Q: The target is a GNAT family acetyltransferase from Oscillospiraceae: MIREITTADREVFLQLLDEFYHSPAVLHPVPRTYFERTFQEVTSGSPYARAYLLECGGAPAGYAQLSFTYSTEAGGRVIWVEELYVRPQYQGRGLGGAFFRFLEETYAGQAARIRLEVEPDNDGARRLYGRVGFEELPYMQMCRDFPAE

The starting binder is a nanobody: QVQLVESGGGMVQPGGSLRLSCAASGFSPRIKGMSWVRRAPGKGPEWVSTIRLREGSTSYADSVKGRFTISRDNAKNTLYLQMNSLKPEDTALYYCTAVTGFSRILFVPGYPYWGQGTQVTVSS

Computed backbone of the complex, before any changes:
Amino acid sequence: MIREITTADREVFLQLLDEFYHSPAVLHPVPRTYFERTFQEVTSGSPYARAYLLECGGAPAGYAQLSFTYSTEAGGRVIWVEELYVRPQYQGRGLGGAFFRFLEETYAGQAARIRLEVEPDNDGARRLYGRVGFEELPYMQMCRDFPAE
Amino acid sequence: QVQLVESGGGMVQPGGSLRLSCAASGFSPRIKGMSWVRRAPGKGPEWVSTIRLREGSTSYADSVKGRFTISRDNAKNTLYLQMNSLKPEDTALYYCTAVTGFSRILFVPGYPYWGQGTQVTVSS
Repeated sequence: MIREITTADREVFLQLLDEFYHSPAVLHPVPRTYFERTFQEVTSGSPYARAYLLECGGAPAGYAQLSFTYSTEAGGRVIWVEELYVRPQYQGRGLGGAFFRFLEETYAGQAARIRLEVEPDNDGARRLYGRVGFEELPYMQMCRDFPAE
Repeated sequence: QVQLVESGGGMVQPGGSLRLSCAASGFSPRIKGMSWVRRAPGKGPEWVSTIRLREGSTSYADSVKGRFTISRDNAKNTLYLQMNSLKPEDTALYYCTAVTGFSRILFVPGYPYWGQGTQVTVSS
């Protein structure tokens, strides 16, 4: 089951973020206060971010976090899959695929595009995303951080 | 593909020490991060420690902070976990994991790469 996070989910959501950000797959650790900020954002009716809990047999199996942008190129609203984490013991049960189908069904008629990030040399993930219906969007991402206060 | 082989497990009395090793082998791409994860009988996986090789940062679960130290020998492409002051609750099958690329989407079996595990048993 896939459902939107509510304030009642604080402990499980923060735990799932903690698990994900401790994995070797993320660029760097972040302070726990960032998880708390994200929880506040996604439970406050934000137009920018939304989070979902993935459940298996009534147990928390993972989470997903979306952000929303607008793109003239896409002709409308764009859904970014910012994070999608399935706990190792729940992997291989189709939960990731179920989440992508959920997005398509939920946002039909509301969004023009779904985007995600993948490193160019991650051939396995790129092939998987191709099978799910994604195509390469041939732009390189660049960033410049504002200084921390 | 990266292949990971753990070693160094065994039986030890409470308060004892063990050093786990994880030898990484395989093709290019370079390993960018490695972790130790453990699984006690009847329980799900529990994260223990991560080392990120780009900036060299390390992090630890609260339950092992001050007792365990993660490190790597880049010349030998080997990850270590020094485990001191061992407790019965540290009894578990310990897995090494590794990534060759960063991702904010983790749902596919087989990535990160996983070893087969080495057993640690802490008992009197």

Where do they meet?

A: All structures and binding outcomes here are computed rather than measured. Numbering runs sequentially along each chain, not by an antibody scheme.

The binder's CDR3 forms backbone hydrogen bonds with target strand residues L84 and V86. Binder I105 and F107 meet hydrophobic side chains around target L84, while binder R104 forms salt bridges with target E82 and E117. Binder S35, W47, T50 and R52 line the target stretch from Y21 to P29. Each variant is compared with the template, the best design so far.

Q: What does L106T/F107V do to the binder?

A: Predicted affinity decreases, so the template stays. Binder T106 still hydrogen-bonds to the strand but loses target A25, and V107 falls short of target F100 and L128. Less buried hydrophobic surface is a likely cause, though the two effects cannot be separated.

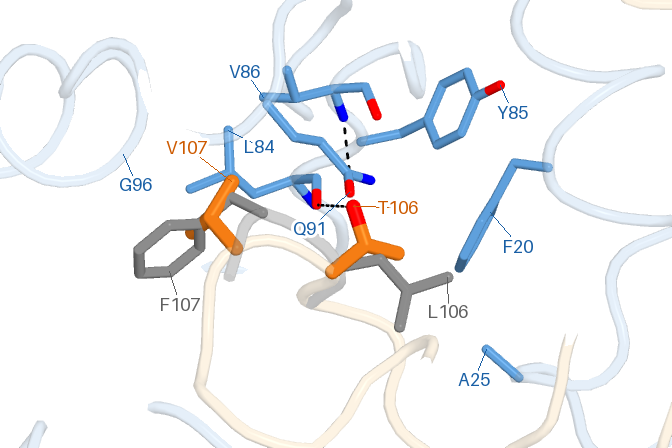
L106T/F107V near target F20, L84 and V86, with old side chains in gray, new ones in orange and target residues in blue. Only one of the repeated predictions is pictured each time, with dashes for its possible hydrogen bonds; the text counts only contacts that most of the models share.

Q: How about G101Y/I105L?

A: The modelled interface improves, and this becomes the template. Where glycine only grazes target E119, Y101 lies against target E119, D121 and N122 and hydrogen-bonds to the D121 backbone. Binder L105 keeps the isoleucine's partners and adds target E83. Wider loop coverage, a better hydrophobic fit or both may be responsible.

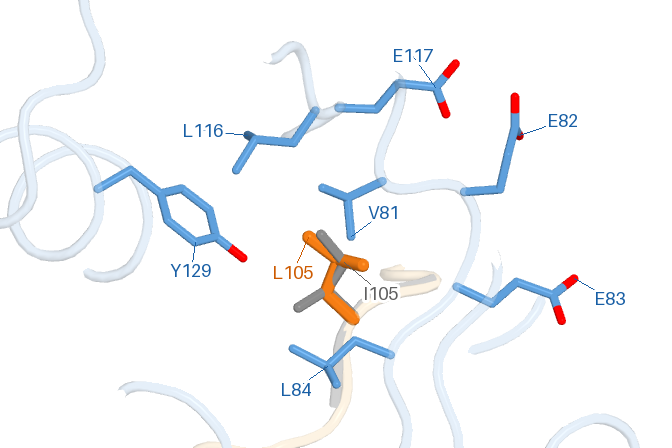
I105L among target V81, E83, L84, L116 and Y129.

Q: What happens with S103W/L105M/Y111N?

A: Predicted binding is greatly reduced, and the variant is dropped. Binder W103 gains contact with target A125 and a hydrogen bond to Y129. However, M105 loses target E83 and L116, and N111 loses the backbone hydrogen bond to target Q91. These losses may outweigh the gains.

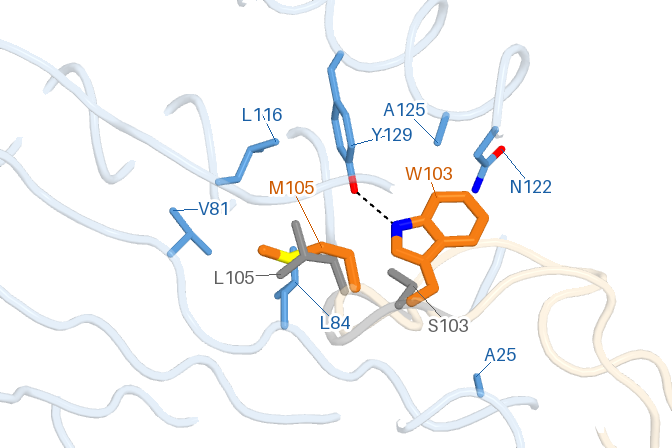
L105M and S103W with target V81, L116, A125 and Y129.

Q: And R52W/Y101K?

A: The modelled interface deteriorates sharply, with no reliable placement of the binder. The template, which stays, uses R52 to hydrogen-bond to the backbone of target Y21, S23 and V26, and Y101 to cover the target's D121 loop. Disturbing either could matter, but the new contacts are unknown.

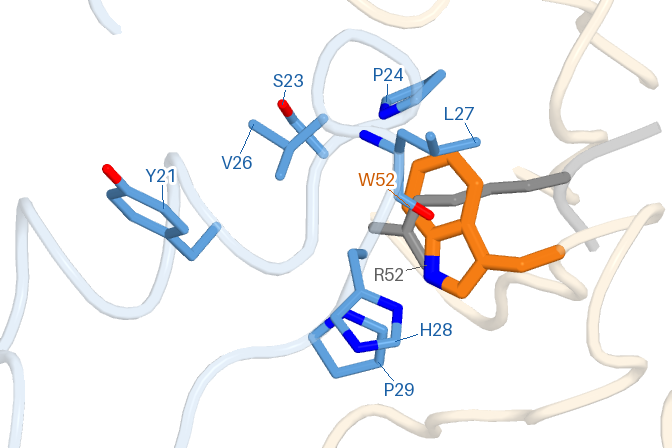
R52W beside target Y21, S23, V26 and H28.

Q: What about S35D/Y101R?

A: Predicted affinity decreases steeply, and this variant is also discarded without a dependable structure. Aspartate may be costly where binder S35 meets the nonpolar ring of target P24. Arginine might seem suited to target E119 and D121, but opposite charges alone do not guarantee a fit.

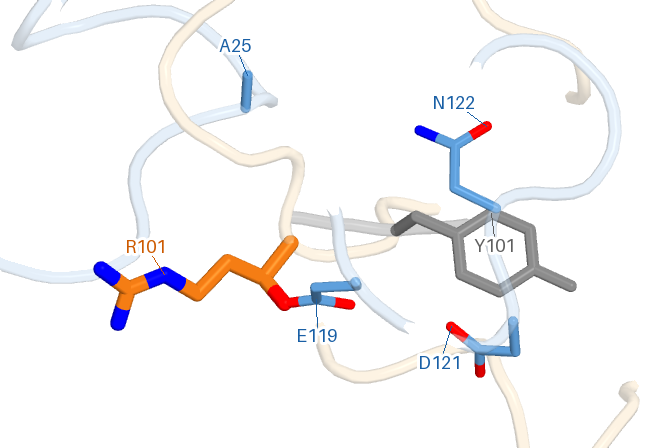
Y101R near target E119, D121 and N122.

Q: How does S35T/T50L/T97Q fare?

A: Predicted binding is essentially unchanged, so the template is kept. Binder T35 still touches target P24, and binder Q97 and P112 now rest against it too. Binder L50, lacking a hydroxyl, loses the hydrogen bond to the target H22 backbone. Gains and losses may cancel.

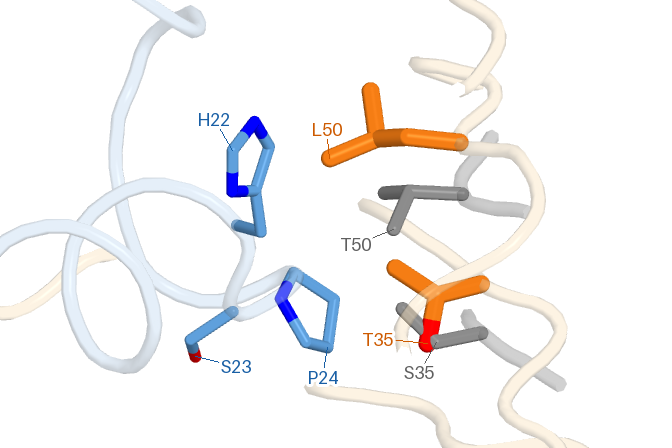
S35T and T50L alongside target H22, S23 and P24.

Q: What comes of T50Q/L106D/F107M?

A: A large decrease in predicted affinity rules it out, and its binding geometry is uncertain. In the template, binder L106 touches target F20 and A25, F107 sits among target L84, V86, F100 and L128, and T50 bonds to the target H22 backbone. Putting a charge in nonpolar surroundings is plausibly costly, though all three replacements may contribute.

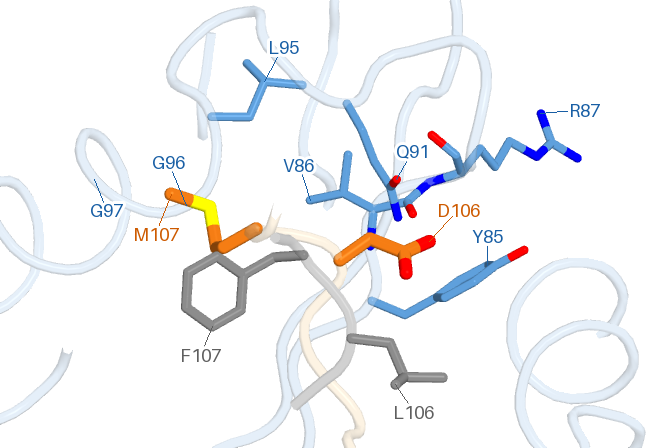
F107M and L106D, laid onto the earlier design's pose, near target Y85, V86 and G96.

Q: What does L105V/Y111W do?

A: The modelled interface deteriorates markedly, and the template stands. Binder V105 retains target L84 but no longer reaches V81, E83, L116 or Y129, suggesting that valine is too short for this pocket. Binder W111 also loses the backbone hydrogen bond to target Q91.

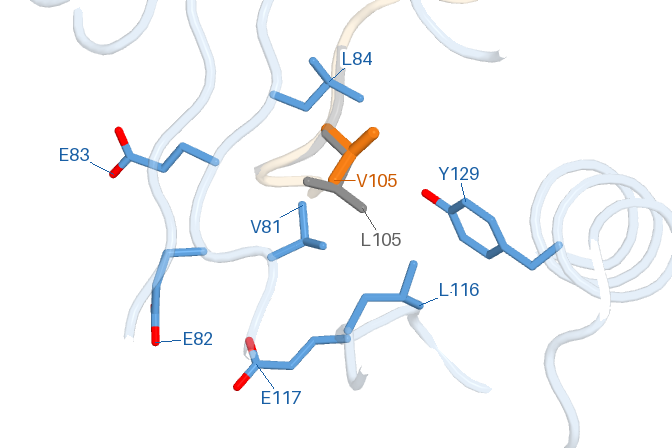
L105V with target V81, L84, L116 and Y129.

Q: And R52E/Y101S/F107S?

A: Predicted binding is severely reduced, and nothing is carried forward. No trustworthy complex emerges, so any explanation is tentative. The serines remove aromatic rings from the target's D121 loop and its hydrophobic patch around F100, while glutamate cannot donate the hydrogen bonds that binder R52 gives the target backbone.

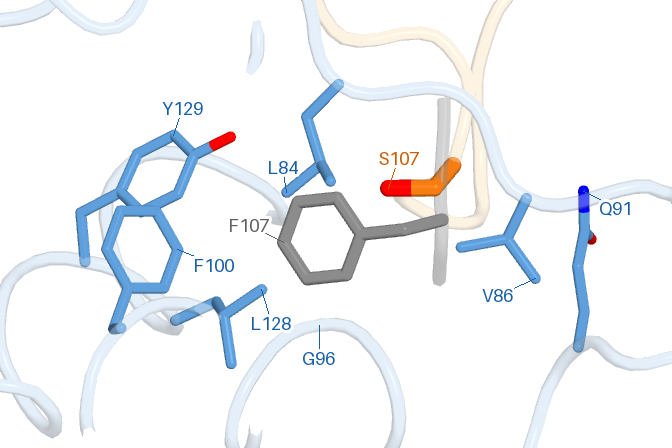
F107S amid target L84, V86, F100 and L128.

Q: How about R52Y/P109D?

A: Predicted affinity increases, making this the template. Binder Y52 keeps the hydrogen bond to the target Y21 backbone, gives up those to S23 and V26, and lies against V26, H28 and P29. Binder D109 stays beside target Q91 and hydrogen-bonds to the G92 backbone. Ring packing may compensate for the lost bonds, but neither replacement is tested alone.

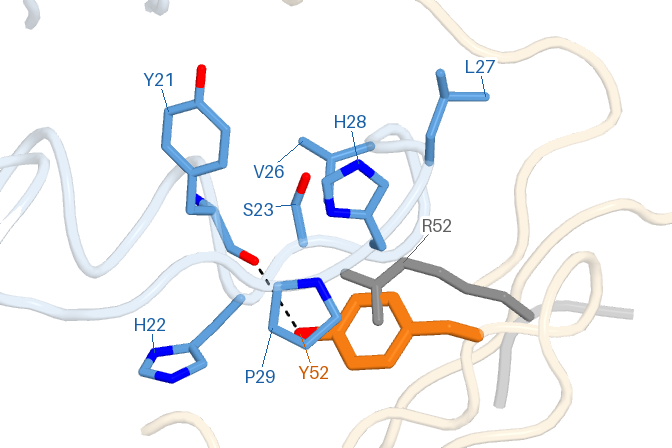
R52Y beside target Y21, V26, H28 and P29.

Q: What happens with R30K/Y101H/R104K?

A: Predicted binding is improved, and all three enter the template. Binder H101 preserves the tyrosine's contacts and adds another hydrogen bond to target D121, a possible source of the gain. Binder K104 keeps the salt bridges to target E82 and E117, and position 30 has no stable contact before or after. Elsewhere, binder D109 now touches target G92 without the hydrogen bond.

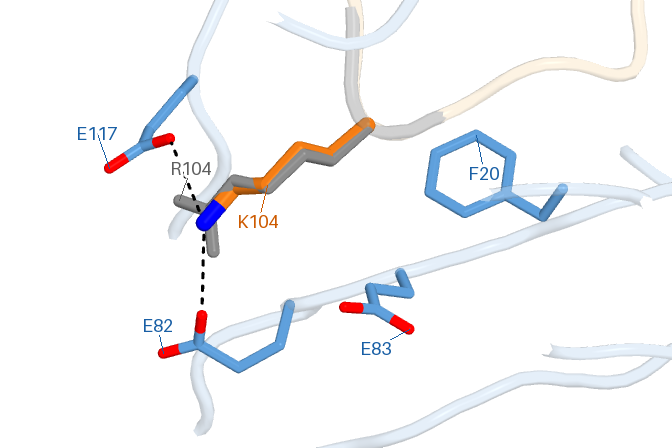
R104K with target F20, E82 and E117.

Q: What about Y52S/H101M/S103V?

A: The modelled interface deteriorates substantially, so these are left behind. Binder S52 loses touch with the target, and M101 stays against target D121 without hydrogen-bonding to it. Binder V103 retains the backbone bond to target A25, so the first two replacements look the likelier causes.

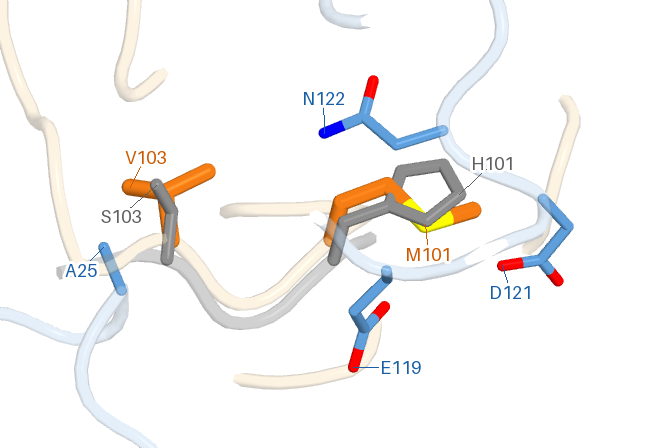
H101M and S103V near target A25, E119 and D121.

Q: How does F102Y/V108Y fare?

A: Predicted affinity stays about level, and the template remains. Binder Y102 repeats the phenylalanine's contacts with target V26, L27 and E119. Unlike the loosely engaged valine, Y108 reaches target A125, L128 and Y129, with hydrogen bonds to Y129 and Q91. The contacts do not explain why this brings no benefit.

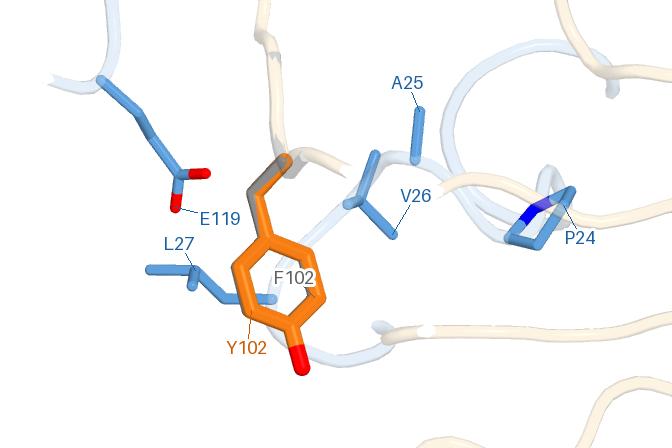
F102Y beside target V26, L27 and E119.

Q: What does G33Y/F102M do?

A: Predicted binding is strongly reduced, and the variant is set aside. Binder Y33 gains contacts with target P24 and L27, but M102 loses target V26. Binder S35 also parts from target P24, and framework W47 from target H22. A bulky ring in place of glycine may push this part of the interface apart.

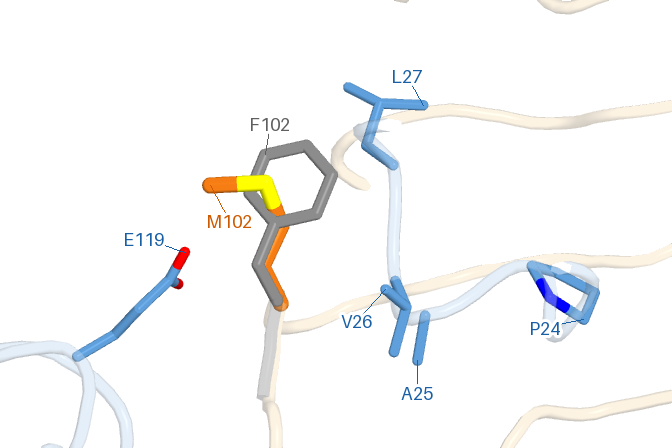
F102M with target A25, V26, L27 and E119.

Q: And L105E/V108A?

A: Predicted affinity decreases, leaving the template in place. Binder E105 holds only target L84 among the leucine's partners, consistent with a carboxylate being ill suited to a hydrophobic pocket. Binder A108 gains a backbone hydrogen bond to target Q91, apparently too little to compensate.

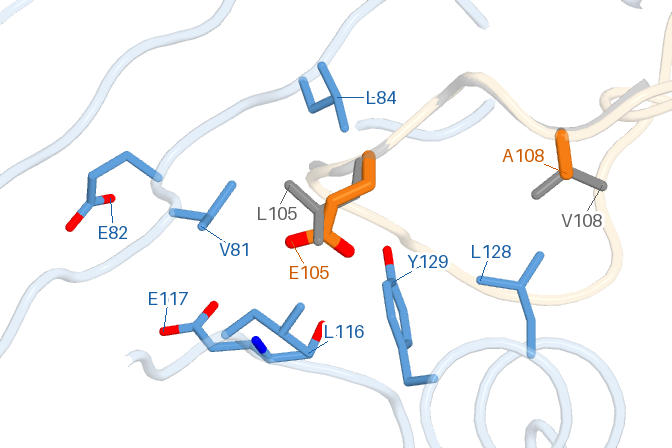
L105E/V108A among target V81, L84, L116 and L128.

Q: Which design is best overall?

A: It carries R30K/R52Y/G101H/R104K/I105L/P109D. Its interface is modelled with confidence, and predicted binding is greatly improved over the start. Its sequence is: QVQLVESGGGMVQPGGSLRLSCAASGFSPKIKGMSWVRRAPGKGPEWVSTIYLREGSTSYADSVKGRFTISRDNAKNTLYLQMNSLKPEDTALYYCTAVTHFSKLLFVDGYPYWGQGTQVTVSS

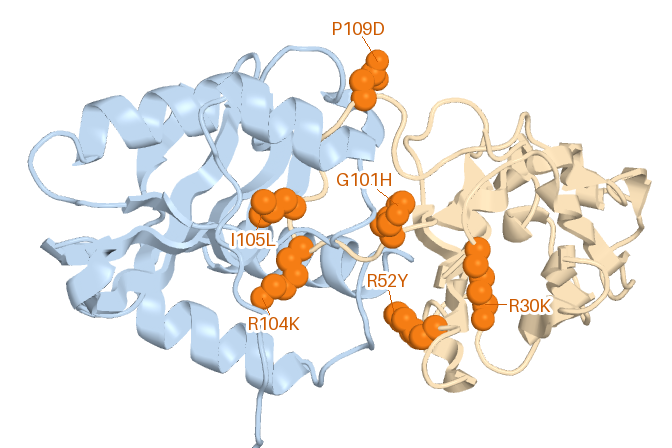
The final complex, with the target pale blue, the binder pale orange and side chains that differ from the start as orange spheres.

Q: What does this target want from a binder?

A: The predictions favor a CDR3 that pairs its backbone with target L84 and V86 and supplies large hydrophobic side chains: leucine at binder positions 105 and 106, and phenylalanine at 107. A positive residue at 104 complements target E82 and E117. At binder 101 they favor a hydrogen-bonding ring, histidine or tyrosine, against target D121, and at 102 either phenylalanine or tyrosine. Tyrosine at binder 52 suits target V26, H28 and P29, supported by binder W47 at target H22 and binder Y111 at target Q91.

They disfavor variants that shrink binder 105 or 107, put acids at 105 or 106, place long positive side chains at 101, add bulk at 33 or replace Y111. Because every variant combines replacements, these preferences for single positions remain inferences.